Side-chain replacements in a nanobody against a bacterial nucleotidyltransferase domain-containing protein

Target: MVAAESEIVVIALIVDNTVQIAELCRRQIVRKLEVFGSATTDRFDSATSDVDMIVDLEPYSDDIADRYLDLAYGLEEILGRSVDLITSRSIRNPYFRLAVDSQRETVYEDVNREAAA

Starting nanobody: EVQLLESGGGLVQAGDSLRLSCAASGRTDSLLLMGWFRQAPGKEREFVAAISVRGGRTYYADSVKGRFTISRDNAKNTVYLQMNSLKPEDTAIYYCAAQDSDGSFSPRRPDFYDYWGQGTQVTVSS

Backbone model:
Amino acid sequence: MVAAESEIVVIALIVDNTVQIAELCRRQIVRKLEVFGSATTDRFDSATSDVDMIVDLEPYSDDIADRYLDLAYGLEEILGRSVDLITSRSIRNPYFRLAVDSQRETVYEDVNREAAA
Amino acid sequence: EVQLLESGGGLVQAGDSLRLSCAASGRTDSLLLMGWFRQAPGKEREFVAAISVRGGRTYYADSVKGRFTISRDNAKNTVYLQMNSLKPEDTAIYYCAAQDSDGSFSPRRPDFYDYWGQGTQVTVSS
């Protein structure tokens, strides 16, 4: 089915840019960044449009919106396309839950915070 | 609670410029992000631009990038939308909106904005 090919294409975009994404995530103090499939059809056009991502920016501070926007622009620059970046807290939203019917994959995780636990 | 009041709308010709203002009042110290949306008749609200309250970072819809500029006057709690090179397809009601500090936000999604103004009409004739 086409869904597996769509996920592979998104993974390839990430794999080709792993170092740059990790550096950006460290600068913006990201705990975790995930990508998920957003295709509601059997076809995904690898030349199109938005890449859907979920980001954990905890703990929040007064500069959270600045970090979010810097991250969003940085990801768009690295990936060469628009990114629909959703915070982890937003996944409790009914609209987001309905949209997330595809696999989620980890792109970046702060191992220092994971190791401390 | 926060109140948002838009001003500056009107009727202009294609190619003209117009500046919208949005004054925020009330408990504004919790705001993280302010932005502009627009809605043409029979269409859903569409993201236009957003600005972070603390650092002034900006984010634009592709359809307005290079023509519109969002800015903020921190002393007045006022956000502006400078609209240059206006086109008939920019005709809409423009809404100011804001997200507070609960940490659930997205600049492009209207359902994540907590506060909304009443809107101001912009009409661009050809």

The site comprises the target's helix from Ile64 to Glu77, a strand from Val83 to Thr87, and nearby residues including Tyr60, Arg89 and Ser90. The binder approaches mainly with CDR2 and CDR3, and numbering is sequential along each chain. All structures and binding changes here are computational predictions, not observations. Each trial modifies the incumbent, the best design so far, and is compared with it.

1. The replacements are glycine 55 to tyrosine (CDR2) and phenylalanine 105 to leucine (CDR3). Gly55's backbone hydrogen-bonds to target Asp66, while Phe105 packs against target Ile64, Ala65, Tyr68 and Thr87. Predicted binding is essentially unchanged, and the incumbent stays. Both positions keep their partners, so the aromatic ring at 105 seems dispensable.

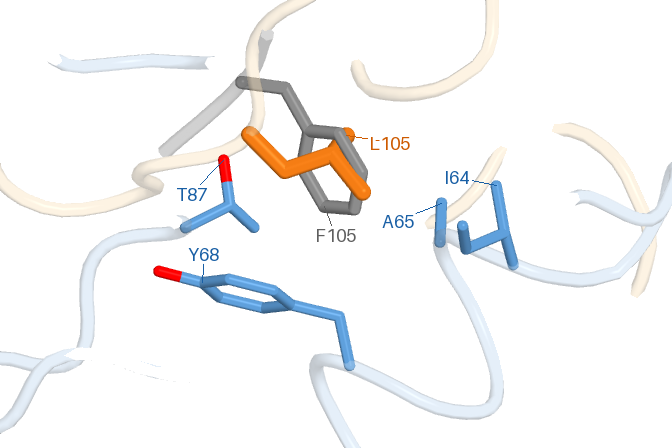
Phenylalanine 105 to leucine, with the old side chain gray, the new one orange, and target Ile64, Ala65, Tyr68 and Thr87 blue. Only one of the repeated predictions is pictured each time, with dashes for its possible hydrogen bonds; the text counts only contacts that most of the models share.

2. This trial changes serine 52 to glycine, glycine 103 to arginine and phenylalanine 112 to aspartate. The original residues contact target Ala65 and Asp66, Tyr60, and Ser90, respectively. The calculation disfavors the set, which is dropped. No reliable binding arrangement emerges, leaving the cause unresolved.

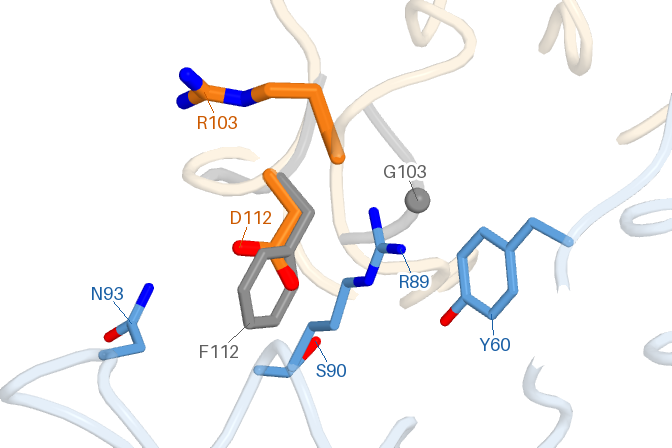
Glycine 103 to arginine and phenylalanine 112 to aspartate, superposed on the incumbent's pose near target Tyr60, Arg89 and Ser90.

3. The replacement is phenylalanine 112 to leucine, at a CDR3 position resting against target Ser90. The calculation is indifferent, and the incumbent stays. Leu112 has no persistent partner, suggesting that the ring's contact contributes little.

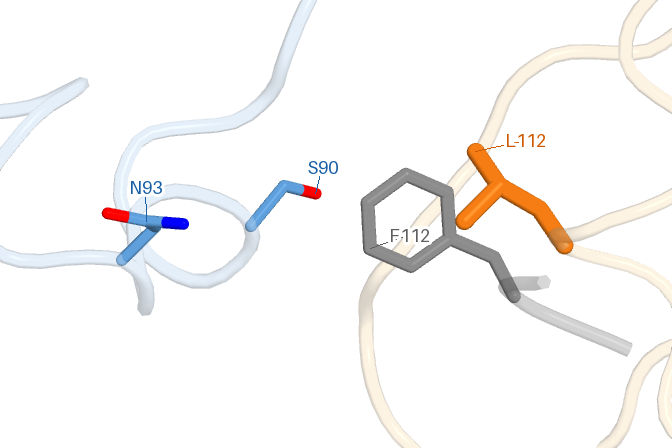
Phenylalanine 112 to leucine near target Ser90 and Asn93.

4. Next come threonine 58 to isoleucine and serine 106 to glycine. Thr58's backbone hydrogen-bonds to target Tyr73, and Ser106 grazes target Tyr68, Leu85 and Ile86. The pair is expected neither to help nor to hurt, and is not kept. Both new residues make only glancing contact, so the lost hydrogen bond appears expendable.

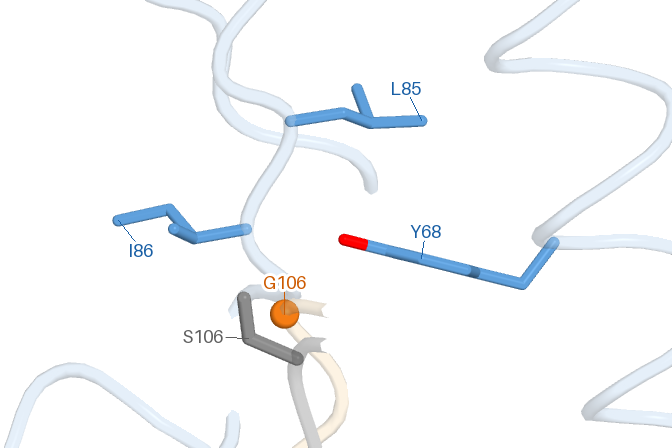
Serine 106 to glycine beside target Tyr68, Leu85 and Ile86.

5. Changing glycine 103 to histidine adds a side chain where the backbone bonds to target Tyr60. Predicted binding holds level, and glycine stays. His103 loses that bond and merely brushes target Tyr60, Thr87 and Arg89, apparently finding no pocket.

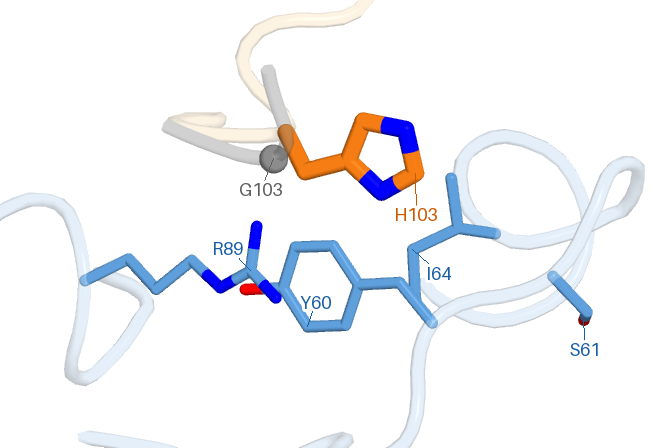
Glycine 103 to histidine near target Tyr60, Ile64 and Arg89.

6. The replacements are glycine 103 to glutamate and phenylalanine 112 to tryptophan, at the contacts with target Tyr60 and Ser90. The calculation shows no preference, so neither is kept. Glu103 skims target Arg89 without forming a salt bridge, and Trp112 extends its packing to target Phe96 without evident net benefit.

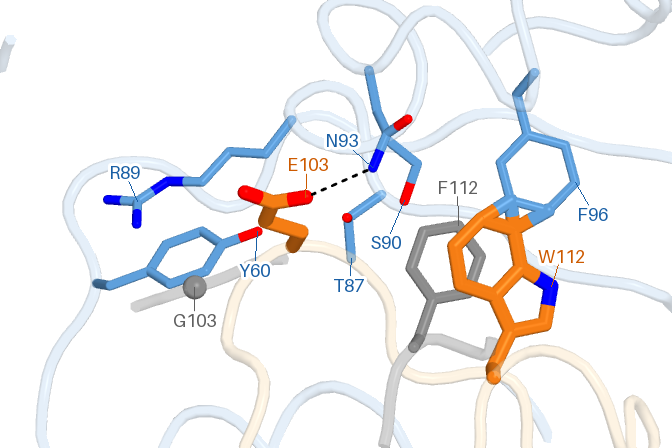
Glycine 103 to glutamate and phenylalanine 112 to tryptophan near target Arg89, Ser90 and Phe96.

7. This trial combines phenylalanine 105 to leucine with phenylalanine 112 to leucine, replacing the rings against the target's Ile64–Tyr68 patch and Ser90. The pair is predicted to boost binding and becomes the incumbent. Leu105 keeps the old partners and adds target Tyr60, while Leu112 lacks a lasting contact. Both appeared in neutral trials, so the gain may depend on their combination.

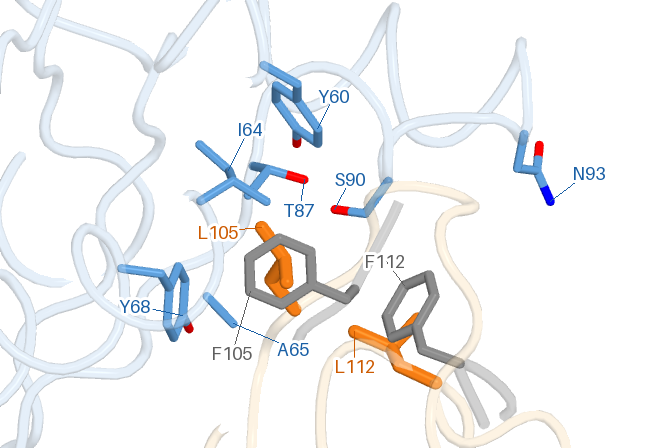
Phenylalanine to leucine at 105 and 112, with target Tyr60, Ile64, Tyr68 and Ser90.

8. The replacements are glycine 55 to serine, proline 107 to aspartate and arginine 109 to glycine. Gly55 bonds to target Asp66, Pro107 packs on target Tyr68 and Leu69, and Arg109 forms a salt bridge with target Asp84. The set is expected to hurt and is discarded. The binder shifts, losing the bridge and the packing at 107. Removing a complementary charge while putting a carboxylate beside hydrophobic residues is a plausible cause.

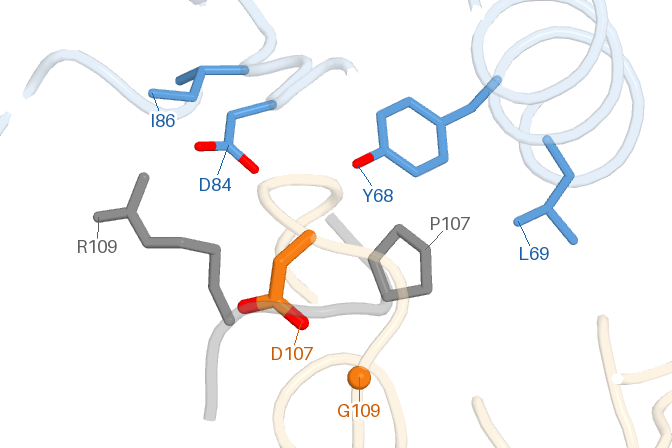
Proline 107 to aspartate and arginine 109 to glycine, with target Tyr68, Leu69, Asp84 and Ile86.

9. Changing arginine 57 to serine alters a CDR2 residue that packs on target Leu69 and forms salt bridges with target Asp66 and Asp70. The calculation favors it, and it joins the incumbent. Ser57 hydrogen-bonds to both aspartates, and the backbone of binder Gly56 now reaches Asp66. A short polar group probably seats the loop better than a long, flexible cation.

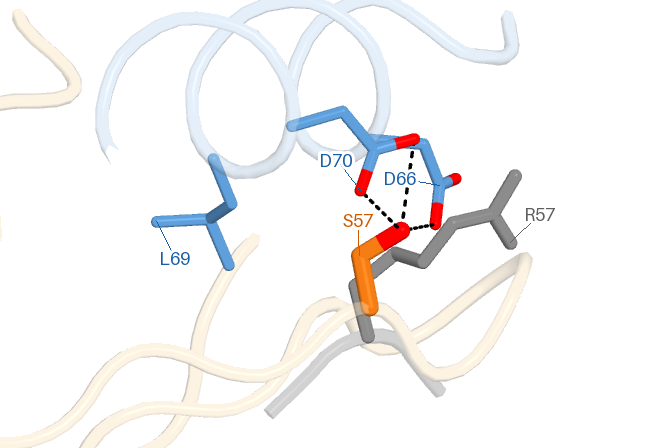
Arginine 57 to serine against target Asp66, Leu69 and Asp70.

10. The CDR3 replacements are aspartate 102 to serine, serine 104 to alanine and proline 107 to alanine. Asp102 and Ser104 make backbone hydrogen bonds to target Arg89 and Thr87, respectively, and Pro107 packs on target Tyr68 and Leu69. The set is predicted to boost binding greatly and is carried forward. Ser102 keeps the Arg89 bond, Ala104 packs on target Ser90, and Ala107 bonds to Tyr68 through its backbone, which, unlike proline's, has an amide hydrogen. Binder Leu105 also pairs backbone to backbone with Thr87. The loop may fit the strand better, though no replacement is tested alone.

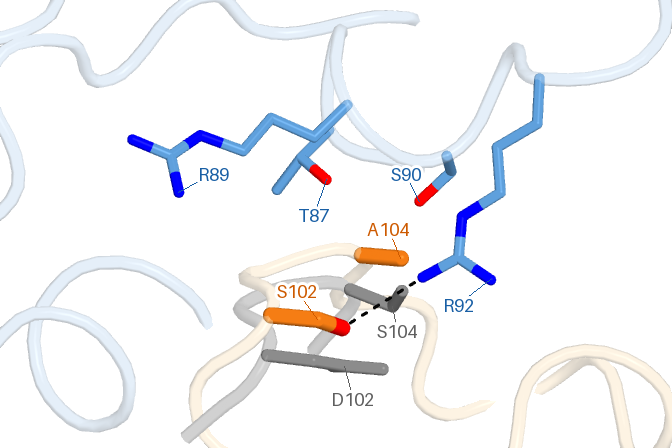
Serine 104 to alanine and aspartate 102 to serine near target Thr87, Arg89 and Ser90.

11. This trial changes isoleucine 51 to phenylalanine, serine 57 to arginine and leucine 105 to tyrosine. Ile51 grazes target Leu69, Ser57 bonds to target Asp66 and Asp70, and Leu105 packs on target Ile64, Tyr68 and Thr87. The calculation disfavors the set, and the incumbent stays. Phe51 and Tyr105 preserve their contacts, while Arg57 trades serine's hydrogen bonds for an Asp70 salt bridge. Trial 9 makes arginine the likeliest culprit.

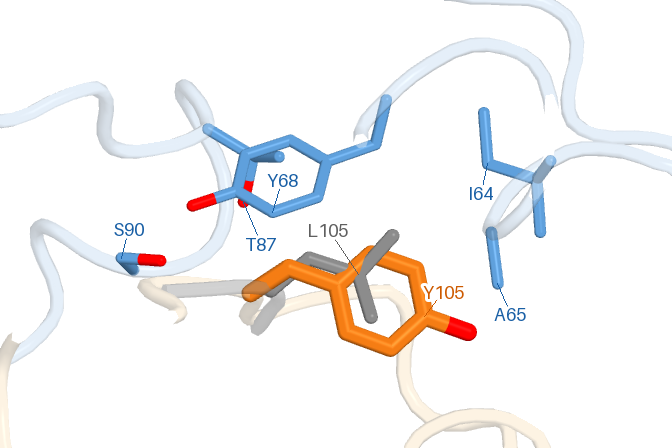
Leucine 105 to tyrosine among target Ile64, Tyr68 and Thr87.

12. The replacement is glycine 55 to tyrosine, where the backbone bonds to target Asp66. Predicted binding barely moves, so glycine stays. Tyr55 keeps the bond and lies against target Asp63 and Asp66, charged neighbors that probably offer a ring little reward.

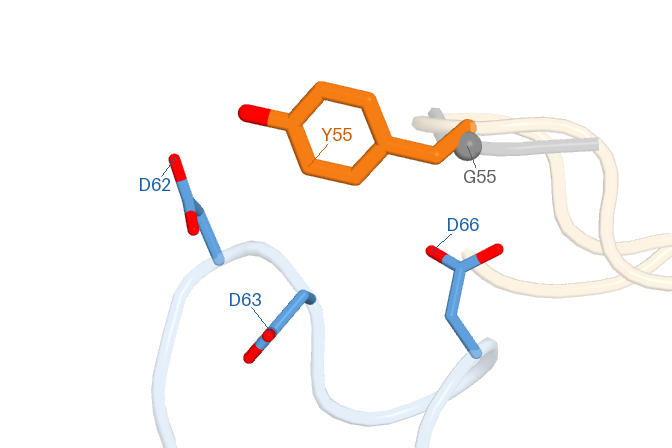
Glycine 55 to tyrosine beside target Asp62, Asp63 and Asp66.

13. Next are serine 52 to valine and leucine 105 to arginine. Ser52 hydrogen-bonds to target Asp66, and Leu105 occupies the target's Ile64–Tyr68 patch. The pair is predicted to diminish binding severely and is discarded. No dependable pose results. Losing the hydroxyl or placing charge on a hydrophobic patch could each be responsible.

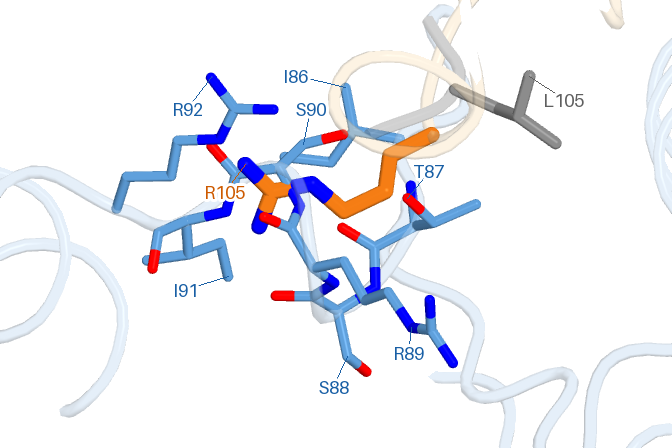
Leucine 105 to arginine, superposed on the incumbent's pose near target Thr87, Arg89 and Ser90.

14. The replacements are serine 57 to arginine, tyrosine 59 to tryptophan and leucine 105 to methionine. Ser57 engages target Asp66 and Asp70, Tyr59 lies along the target helix and bonds to its Glu76 and the Val83 backbone, and Leu105 touches target Ile64, Tyr68 and Thr87. The set is expected to hurt and is dropped. Trp59 loses the Val83 bond, and Met105 exchanges Ile64 for target Ala65. Either may contribute, but Arg57 is again suspect.

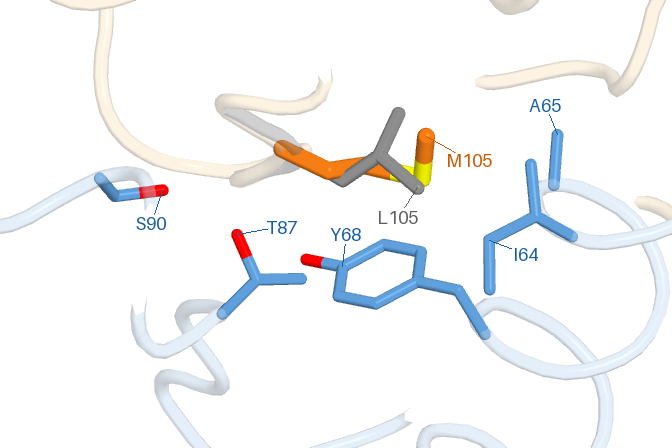
Leucine 105 to methionine among target Ile64, Ala65, Tyr68 and Thr87.

15. This trial changes leucine 32 to threonine (CDR1), arginine 54 to proline and arginine 109 to histidine. Leu32 packs on target Ile64, and the arginines form salt bridges with target Asp62 and Asp84, respectively. The calculation disfavors the set, and the incumbent stays. Thr32 leaves Ile64, Pro54 has no stable partner, and His109 hydrogen-bonds to Asp84. The two lost salt bridges may explain part of the decline.

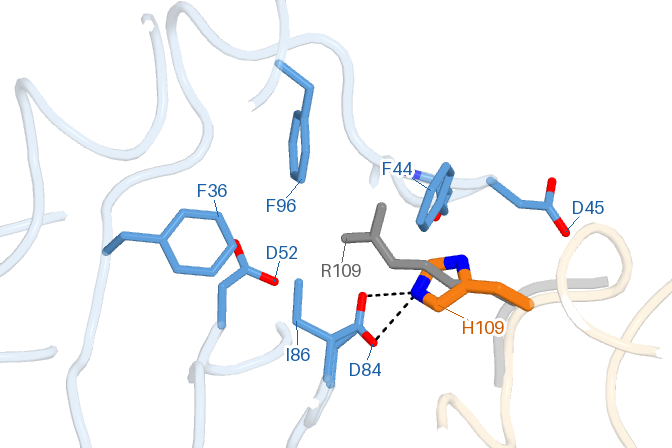
Arginine 109 to histidine near target Asp52, Asp84 and Ile86.

16. Changing serine 57 to asparagine revisits the contact with target Asp66 and Asp70. Predicted binding is about equal, and serine stays. Asn57 hydrogen-bonds to both residues, supporting the inference that compact polar groups suit this position.

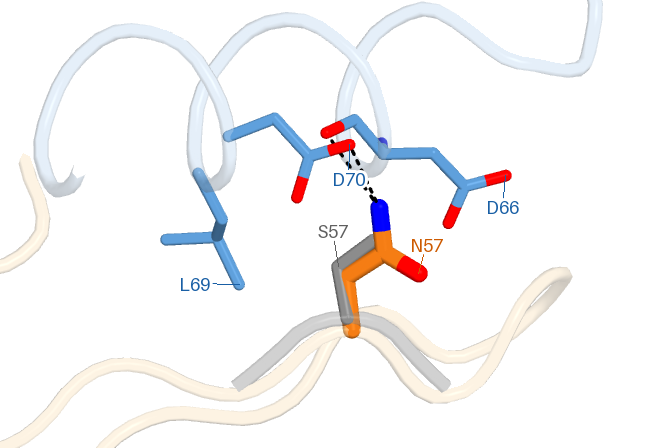
Serine 57 to asparagine against target Asp66, Leu69 and Asp70.

17. The replacement is leucine 105 to proline. Leu105 packs on target Ile64, Tyr68 and Thr87, and its backbone bonds to target Thr87 and Ser90. The calculation finds little difference, so leucine stays. Pro105 loses those bonds but packs on target Tyr60, Ile64 and Tyr68, suggesting that nonpolar contact can compensate.

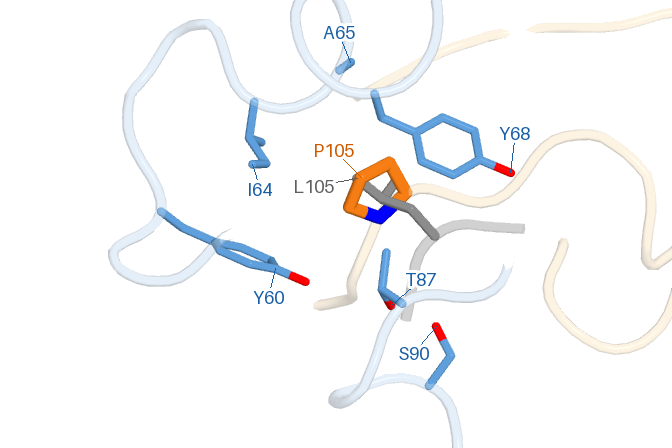
Leucine 105 to proline among target Tyr60, Ile64, Tyr68 and Thr87.

The best design is that of trial 10, carrying Ser57, Ser102, Ala104, Leu105, Ala107 and Leu112. It is predicted to bind far better than the starting nanobody, with a confidently modelled interface.

Final nanobody: EVQLLESGGGLVQAGDSLRLSCAASGRTDSLLLMGWFRQAPGKEREFVAAISVRGGSTYYADSVKGRFTISRDNAKNTVYLQMNSLKPEDTAIYYCAAQDSSGALSARRPDLYDYWGQGTQVTVSS

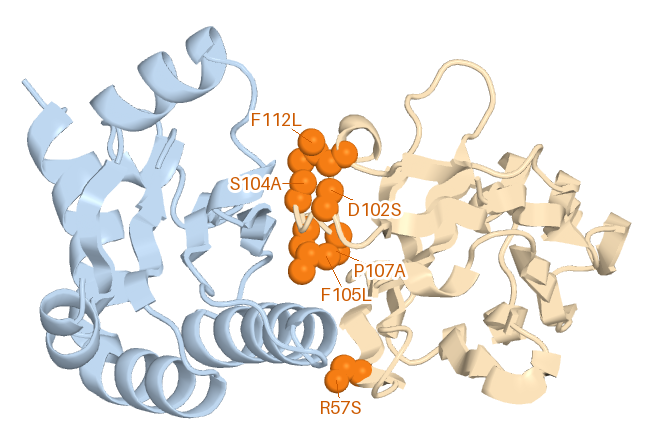
The final complex, with the target pale blue, the binder pale orange and the changed side chains as orange spheres.

Against this target, the predictions favor small polar side chains at binder position 57, and probably 52, facing the target's Asp66 and, for 57, Asp70. They favor a nonpolar residue at 105 against target Ile64 and Tyr68, with small, uncharged neighbors at 102, 104 and 107, a preference seen only for the three together. Binder Leu32 and Tyr59 supply helix packing, and Arg54 and Arg109 complement target Asp62 and Asp84, though all four were varied only in combinations. Extra bulk at 55, 103 or 112 brings no predicted gain. The calculations argue against arginine at 57 and, less conclusively, against charge at 105 or 107 and loss of the hydroxyl at 52.